# Shaping a nanobody against an archaeal thioredoxin domain protein

The target, a thioredoxin domain-containing protein from Candidatus Lokiarchaeota archaeon: MDLVWKDINSSTMDLSDYANYVLKKEELKKNYDEYKPNNKMLKNLETMLLENNEKLLIFAMGAEWCHDCSEKLPKMLKIVQDLKNELIDFRVLYGIKTNPFHKENEPLWHKQHSPPEATNPKFDLQKIPTIYIFNKDGKYIDRIVESPTHPSLEEDLYHILKKYLKKAN

The starting nanobody: QVQLVESGGGLVQAGGSLRLSCAASGIISSKYFMGWYRQAPGKERELVAGIFLFDDDTYYADSVKGRFTISRDNAKNTVYLQMNSLKPEDTAVYYCAAYIQEYRASTYWGQGTQVTVSS

Here is the predicted structure of the unmutated complex.
Amino acid sequence: MDLVWKDINSSTMDLSDYANYVLKKEELKKNYDEYKPNNKMLKNLETMLLENNEKLLIFAMGAEWCHDCSEKLPKMLKIVQDLKNELIDFRVLYGIKTNPFHKENEPLWHKQHSPPEATNPKFDLQKIPTIYIFNKDGKYIDRIVESPTHPSLEEDLYHILKKYLKKAN
Amino acid sequence: QVQLVESGGGLVQAGGSLRLSCAASGIISSKYFMGWYRQAPGKERELVAGIFLFDDDTYYADSVKGRFTISRDNAKNTVYLQMNSLKPEDTAVYYCAAYIQEYRASTYWGQGTQVTVSS
């Protein structure tokens, strides 16, 4: 994908904005409170980022109506908060709506009432939540679509970063 | 599962006003878009106005902007359509609809209420 961090034009919730948002929403707060990130994976992530002089820029797209978003994105918040040394810049964009009039060959997302990133081909948004991962220079690395493929989001991040750093060397 | 009952239709002179009501029963959550569709004889059903329940964002077809206003009762599962400055081309059966925000969502329909605007 030819996606870069600068392609994000909408106002986003940063880490503190999203933390405040989560605390005000019962379902989000429950999912945040109950989650215990895998400390081994967090330490592995921290070590890899520090040893390689790397940071991640993470952009998540979702919606309030989306159950997977309400489950997964508060967990990502907790992962980022538990990771020390400001190694991740985390941004969340909500407000995606489905189009009641969409046809099979048209985007599911409502162009007029969703953030423009939702229908921008560079983001190739197919499902939500989608978590886009960029290197410190704002170059796209990979994404997590809907759910992690490993047992947790932090393990998915670990494997994505490991693969990226191996390829970069 | 969701039942929708429209009311408020009728006969009105051009330039007049009507207020449609849609009462929803069953399980309605903030995930719904609720709206009004209309169908004139020989035409396809078209979305006229609607509201996304999780943020109150509204939609209006170009043909009704500035004349129609959608609103809802926060205490009830009821949506209203205030129709002002009615024209003969507004003559149609008006249907309340509820559409859940999901990948494979279906639409629940009311029975319809006739609006007739005479010249």

The site centers on two target loops, one carrying W65 and the other running from K97 to F101, with H113 on a nearby helix. All three of the nanobody's CDR loops reach W65, while its framework meets target F101. Residues are numbered sequentially along each chain, not by an antibody scheme.

All structures and outcomes here come from computer prediction, and none is confirmed by experiment. Each variant is built on and compared with the template, the best design so far.

## The CDR loops around target W65 and K97

Q: What does D57->W + Y103->L do to the starting nanobody?

A: Predicted binding is weaker. In CDR2, D57 forms a salt bridge with target K97 and a hydrogen bond with target H113. In CDR3, Y103 lies against target L108, W109 and K127 and hydrogen bonds to the I128 backbone. The variant cannot be placed reliably, and the loss cannot be assigned to either mutation alone.

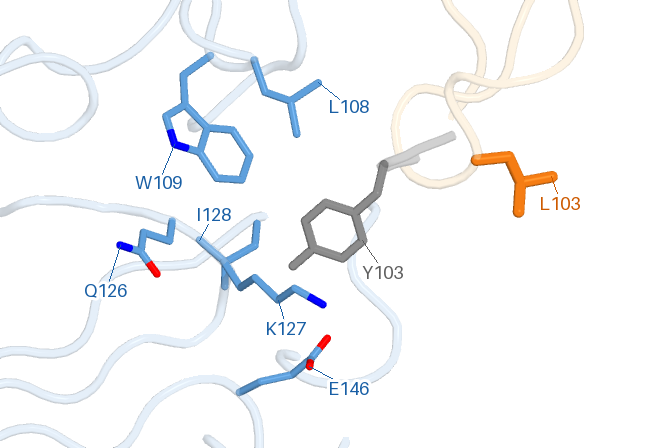
Y103->L overlaid on the template's pose near target L108, W109, K127 and I128, with the old side chain gray, the new one orange and target residues blue. Only one of the repeated predictions is pictured each time, with dashes for its possible hydrogen bonds; the text goes by what most predictions agree on, which may be fewer bonds.

Q: How does K31->R in CDR1 fare?

A: It scores about level with the template, which stays. Lysine rests against target W65, and arginine keeps that contact while adding a hydrogen bond to the W65 backbone. The extra bond brings no evident benefit.

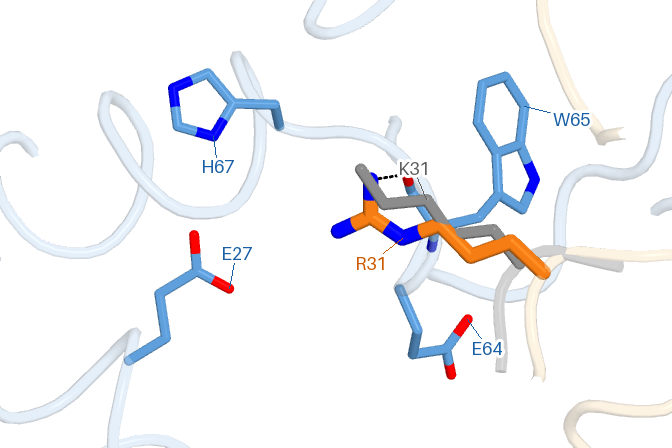
K31->R beside target E27, E64, W65 and H67.

Q: What happens with Q101->E in CDR3?

A: Predicted binding is about the same, and glutamine stays. Q101 touches target W65 and hydrogen bonds to the side chain and backbone of target T98. Glutamate has a similar shape, which may explain the tolerance, but its position is too uncertain to say which contacts survive.

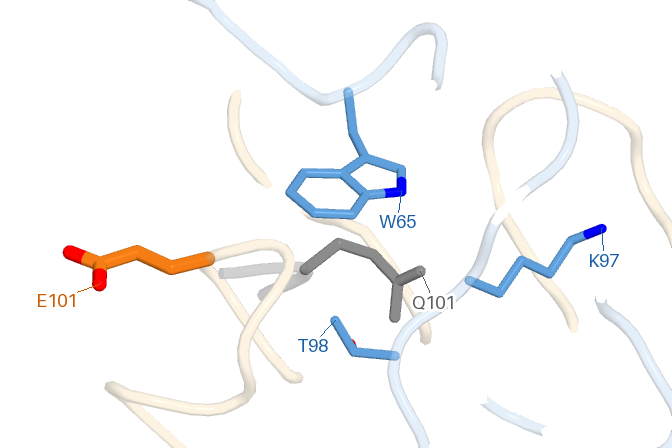
Q101->E overlaid on the template's pose, with target W65, K97 and T98.

Q: What is the effect of D55->S in CDR2?

A: It is predicted to destabilize the complex. Like D57, binder D55 forms a salt bridge with target K97. No dependable pose emerges for the variant, but serine is short and neutral, so losing the charge pair is a likely cause.

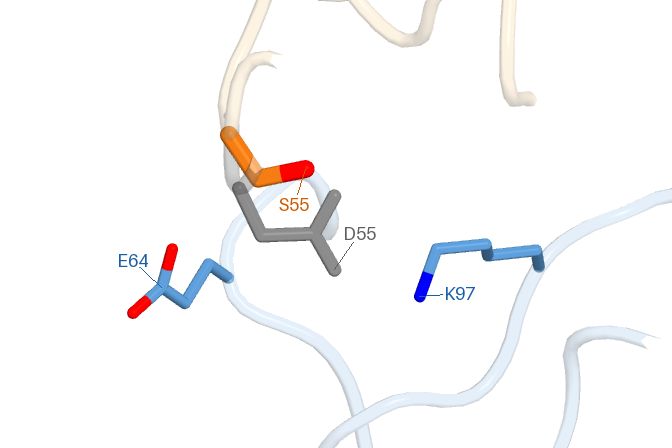
D55->S near target E64 and K97.

Q: And F54->L, one residue earlier?

A: This variant scores below the template. The F54 ring sits against target W65 and K97. Leucine is also hydrophobic, but its branched shape may fit there less well than a flat ring, although the prediction settles on no clear arrangement.

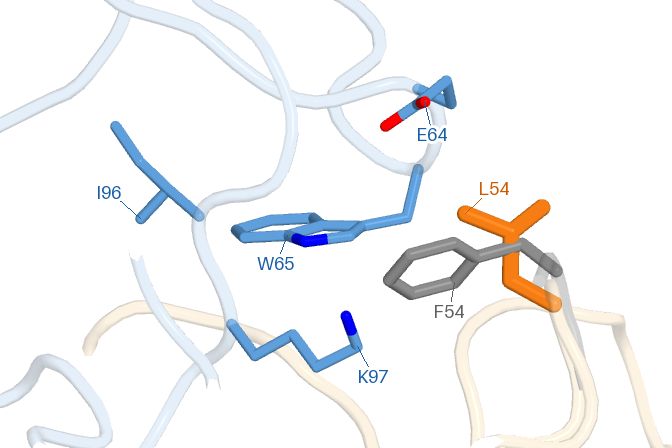
F54->L among target E64, W65, I96 and K97.

Q: How does F54->Y compare?

A: Predicted binding is essentially unchanged, so phenylalanine stays. Tyrosine keeps the contact with target W65 and touches E64 in place of K97. Taken with the leucine result, this suggests a preference for an aromatic ring.

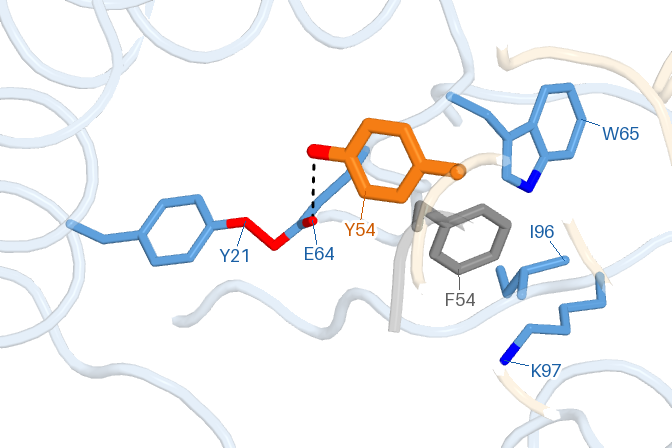
F54->Y with target Y21, E64, W65, I96 and K97.

Q: What does D57->Y do?

A: Predicted binding is weaker. Tyrosine cannot reproduce the aspartate's salt bridge to target K97, and its bulk may disturb the hydrogen bond to target H113. Its own placement is unresolved, but both variants with an aromatic residue here now fall short of the template.

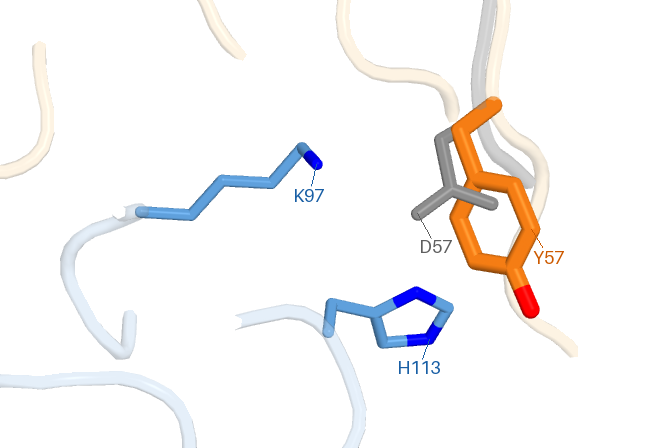
D57->Y overlaid on the template's pose beside target K97 and H113.

Q: What comes of Y103->R in CDR3?

A: Predicted binding is far stronger, and this variant becomes the template. The tyrosine's contacts with target L108, W109, K127 and I128 disappear, and arginine finds no lasting partner. Instead, the nanobody shifts. Binder K31 gains a salt bridge to target E27, and binder L47 and Y59 settle against target P100.

The move also separates binder Y37 from target F101, binder F52 from target H113, and binder Y99 from target P100. The gain seems to come from the new pose as a whole, though the contacts do not explain why arginine favors it.

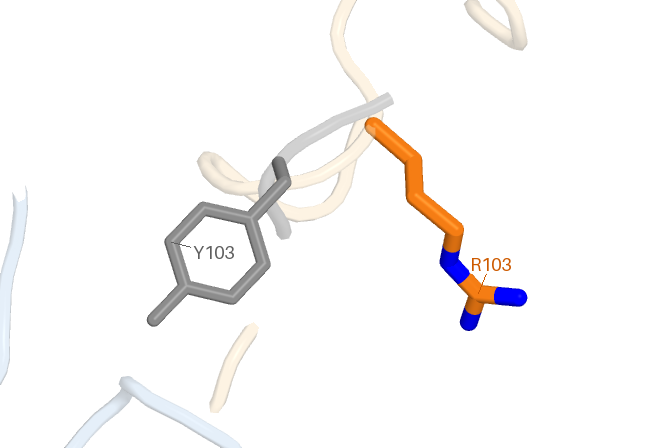
Y103->R with the old binder overlaid on the new pose and no target residue close enough to draw.

## Around target P100 and the E64 to D68 stretch

Q: How does F33->R + D55->I affect the new template?

A: It scores far below it. F33 in CDR1 covers target P100, a typical pairing of an aromatic ring with proline, while D55 still pairs with target K97. The mutations put a charge at a nonpolar contact and a hydrocarbon at a charged one. Either could hurt, and there is no trustworthy pose to help separate them.

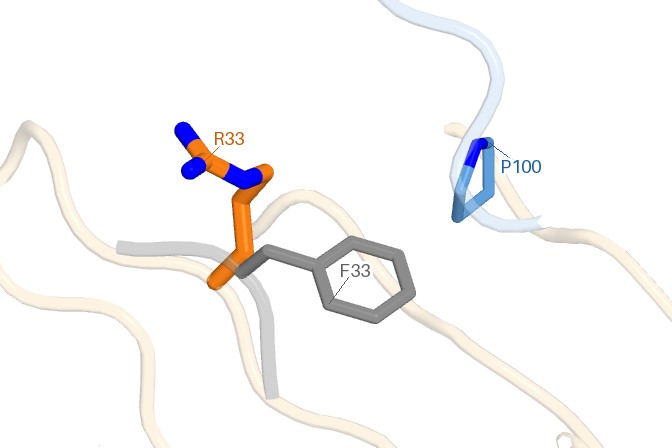
F33->R overlaid on the template's pose next to target P100.

Q: What about E102->W + R104->P in CDR3?

A: The pair is predicted to destabilize the complex severely. Binder E102 lies along target W65 and C66 and hydrogen bonds to the H67 backbone, whereas R104 only grazes target N99 and P100. The new residues cannot be located with confidence. Tryptophan may be too bulky, or proline may restrict the loop's shape.

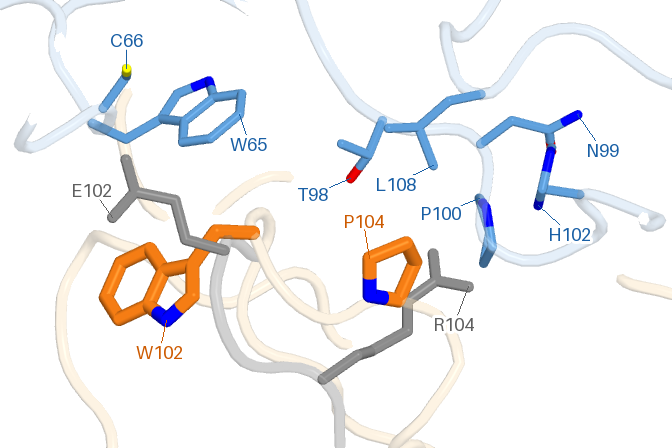
E102->W + R104->P near target W65, C66, N99 and P100.

Q: Where does F54->Y + T58->I in CDR2 land?

A: Predicted binding is far weaker. In this template F54 contacts target E64 and T58 just brushes target H113, while the variant's geometry is uncertain. The earlier tolerance of F54->Y casts suspicion on T58->I, but that result comes from a different pose, so neither mutation is cleared.

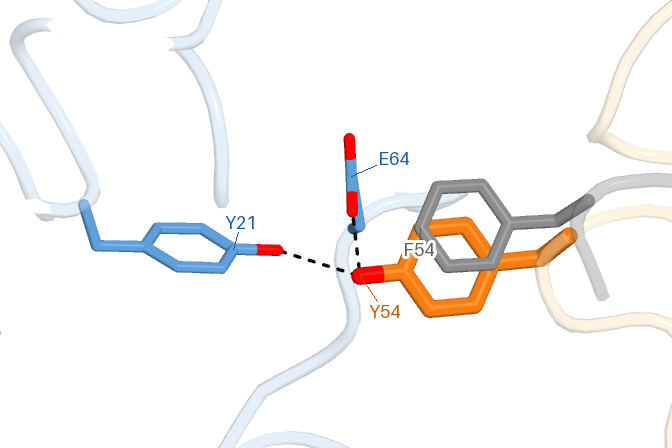
F54->Y beside target Y21 and E64.

Q: What follows from K31->R + F52->H?

A: The pair is predicted to stabilize the complex, and both mutations enter the template. R31 keeps the lysine's salt bridge to target E27 and its contact with W65. It adds hydrogen bonds to target S70 and the backbone of E64, W65 and C66, and it touches H67.

In CDR2, H52 retains the phenylalanine's contact with target K97 and also reaches W65. Elsewhere, binder E102 gains a hydrogen bond to the target D68 backbone. This variant alone cannot show which mutation is responsible.

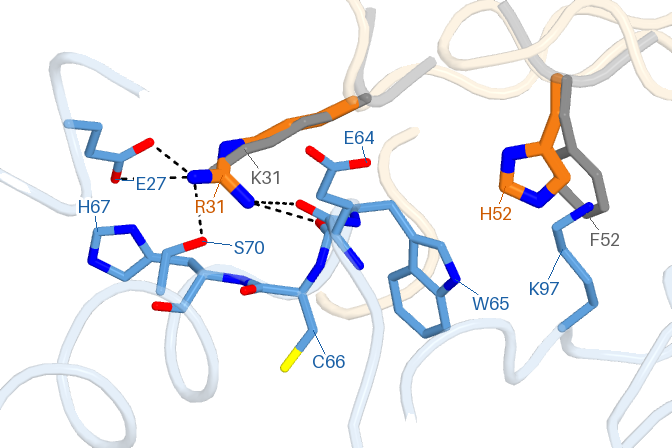
K31->R + F52->H with target E27, E64, W65, C66, H67, S70 and K97.

## Charged side chains across the interface

Q: What does R104->Y change?

A: The variant scores about even with the template and is not kept. R104 now hydrogen bonds to the backbone of target P100, while tyrosine makes no consistent contact. That bond appears to contribute little.

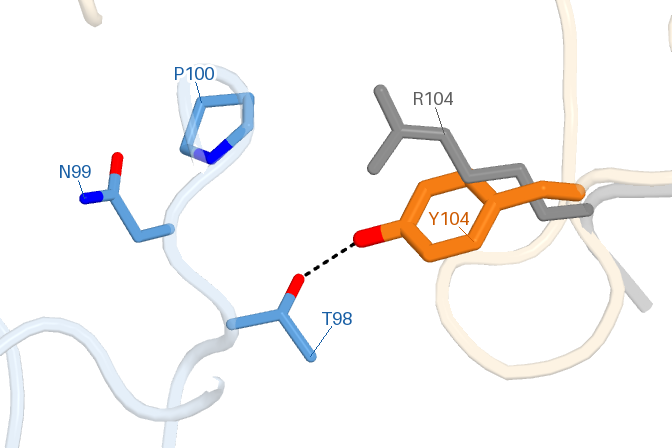
R104->Y near target T98, N99 and P100.

Q: How does the template respond to D57->I?

A: Predicted binding is weaker. Isoleucine still touches target H113, but loses the hydrogen bond to it and the salt bridge to target K97. Farther away, binder R104 gains a hydrogen bond to target H102, and binder E102 loses its bond to the target D68 backbone. Every replacement tried at 57 removes the carboxylate, which suggests that nonpolar contact cannot substitute for it.

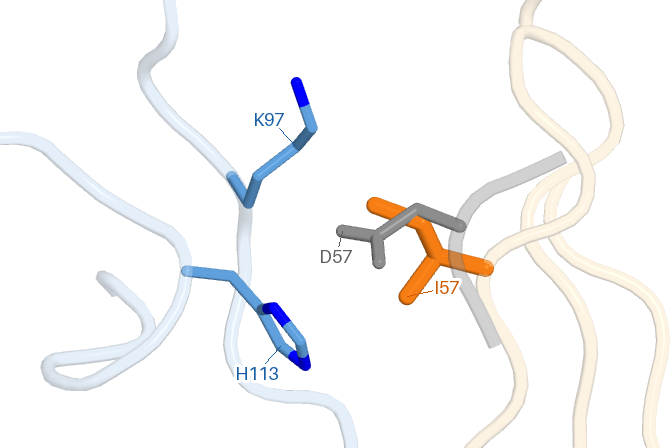
D57->I beside target K97 and H113.

Q: What is the result of F54->L + R104->Y?

A: It scores below the template. Leucine keeps the phenylalanine's contact with target E64, while Y104 gives up the bond to target P100 and only skims T98 and L108. Binder R31 also loses its hydrogen bond to the target C66 backbone. Since R104->Y alone is neutral, F54->L is the likelier cause, matching its effect in the starting design.

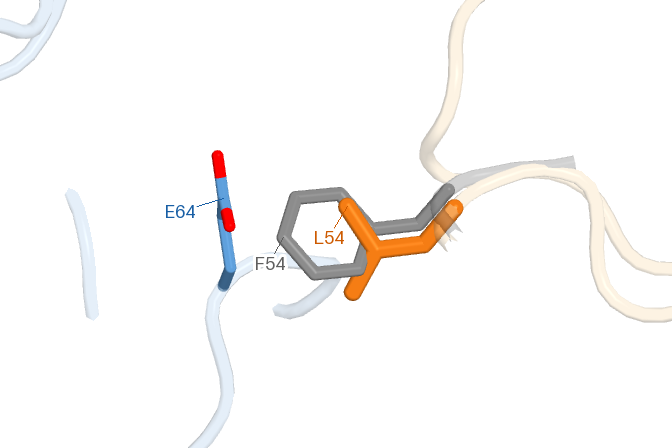
F54->L next to target E64.

Q: What happens when E102->G removes a CDR3 side chain?

A: Predicted binding holds about steady, and the template stays. Glutamate contacts target W65, C66 and H67 and hydrogen bonds to the H67 and D68 backbone. Glycine has only glancing contact with target W65 and T98, while binder R104 gains a bond to the target H102 backbone.

The glutamate also sits close to the negative charge of target D68, so repulsion may offset its favorable contacts. If the side chain is dispensable, the large drop with E102->W + R104->P more plausibly reflects what those mutations introduce.

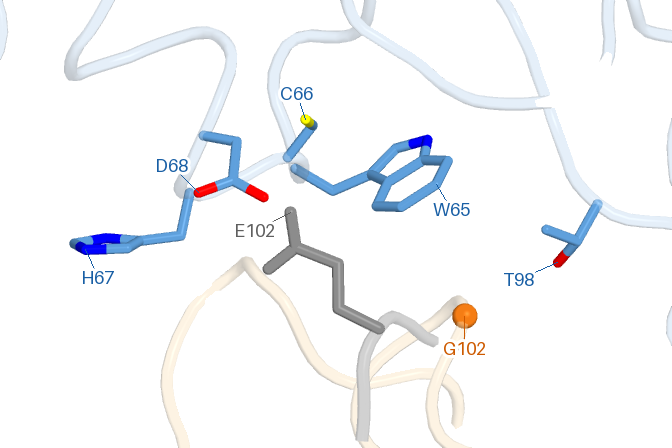
E102->G with target W65, C66, H67, D68 and T98.

Q: What does R31->K do with H52 in place?

A: It scores roughly the same, and arginine stays. Lysine keeps the salt bridge to target E27, the contacts with W65 and H67, and the hydrogen bonds to S70 and the E64 backbone. The bonds to the W65 and C66 backbone go, as does binder E102's contact with target W65.

This variant differs from the previous template only by F52->H, so histidine appears to account for most of the gain from K31->R + F52->H, despite arginine's richer network of bonds.

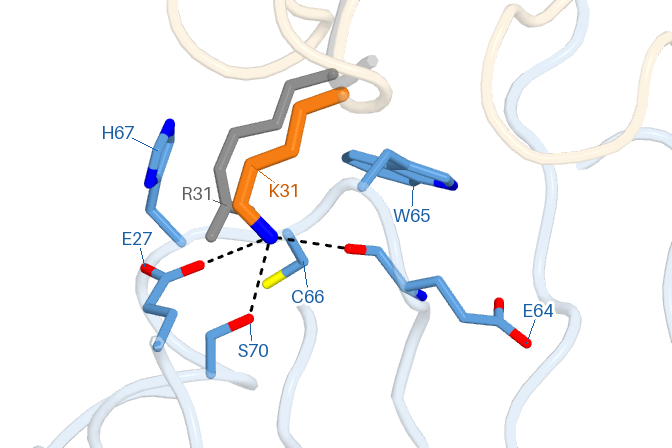
R31->K among target E27, E64, W65, C66, H67 and S70.

## The interface as a whole

The best design carries K31->R + F52->H + Y103->R. Its predicted binding is far stronger than that of the starting nanobody, with moderate confidence in the modelled interface.

Its sequence: QVQLVESGGGLVQAGGSLRLSCAASGIISSRYFMGWYRQAPGKERELVAGIHLFDDDTYYADSVKGRFTISRDNAKNTVYLQMNSLKPEDTAVYYCAAYIQERRASTYWGQGTQVTVSS

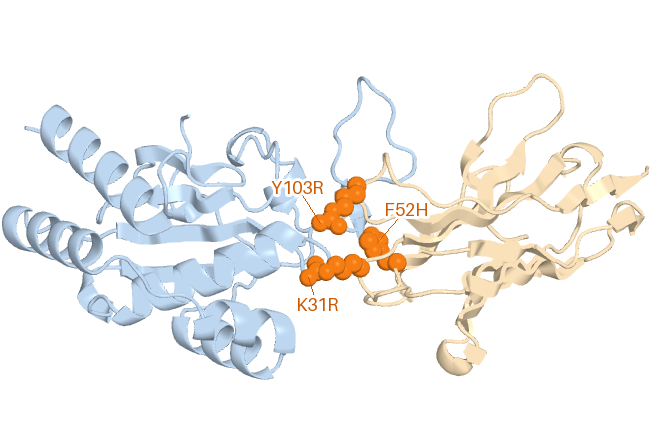
The final complex, with the target pale blue, the binder pale orange and the side chains that differ from the start shown as orange spheres.

The predictions favor a binder that meets target K97 with acidic side chains at 55 and 57, the latter also bonding to target H113. Nearby, they favor histidine at 52, against target W65 and K97, and an aromatic ring at 54. At 31, either lysine or arginine supplies a positive partner for target E27. Arginine is preferred to tyrosine at 103, apparently for the pose that comes with it.

In that pose, binder F33, L47, Y59 and A61 give target P100 and F101 a largely nonpolar cover, though none is tested alone. Binder positions 101, 102 and 104 each tolerate a substitution, even where the original residue makes hydrogen bonds.

The predictions argue against removing either CDR2 aspartate or putting leucine at 54. They also disfavor arginine at 33, isoleucine at 58, tryptophan at 102 and proline at 104, with less certainty, because each appears only alongside another mutation.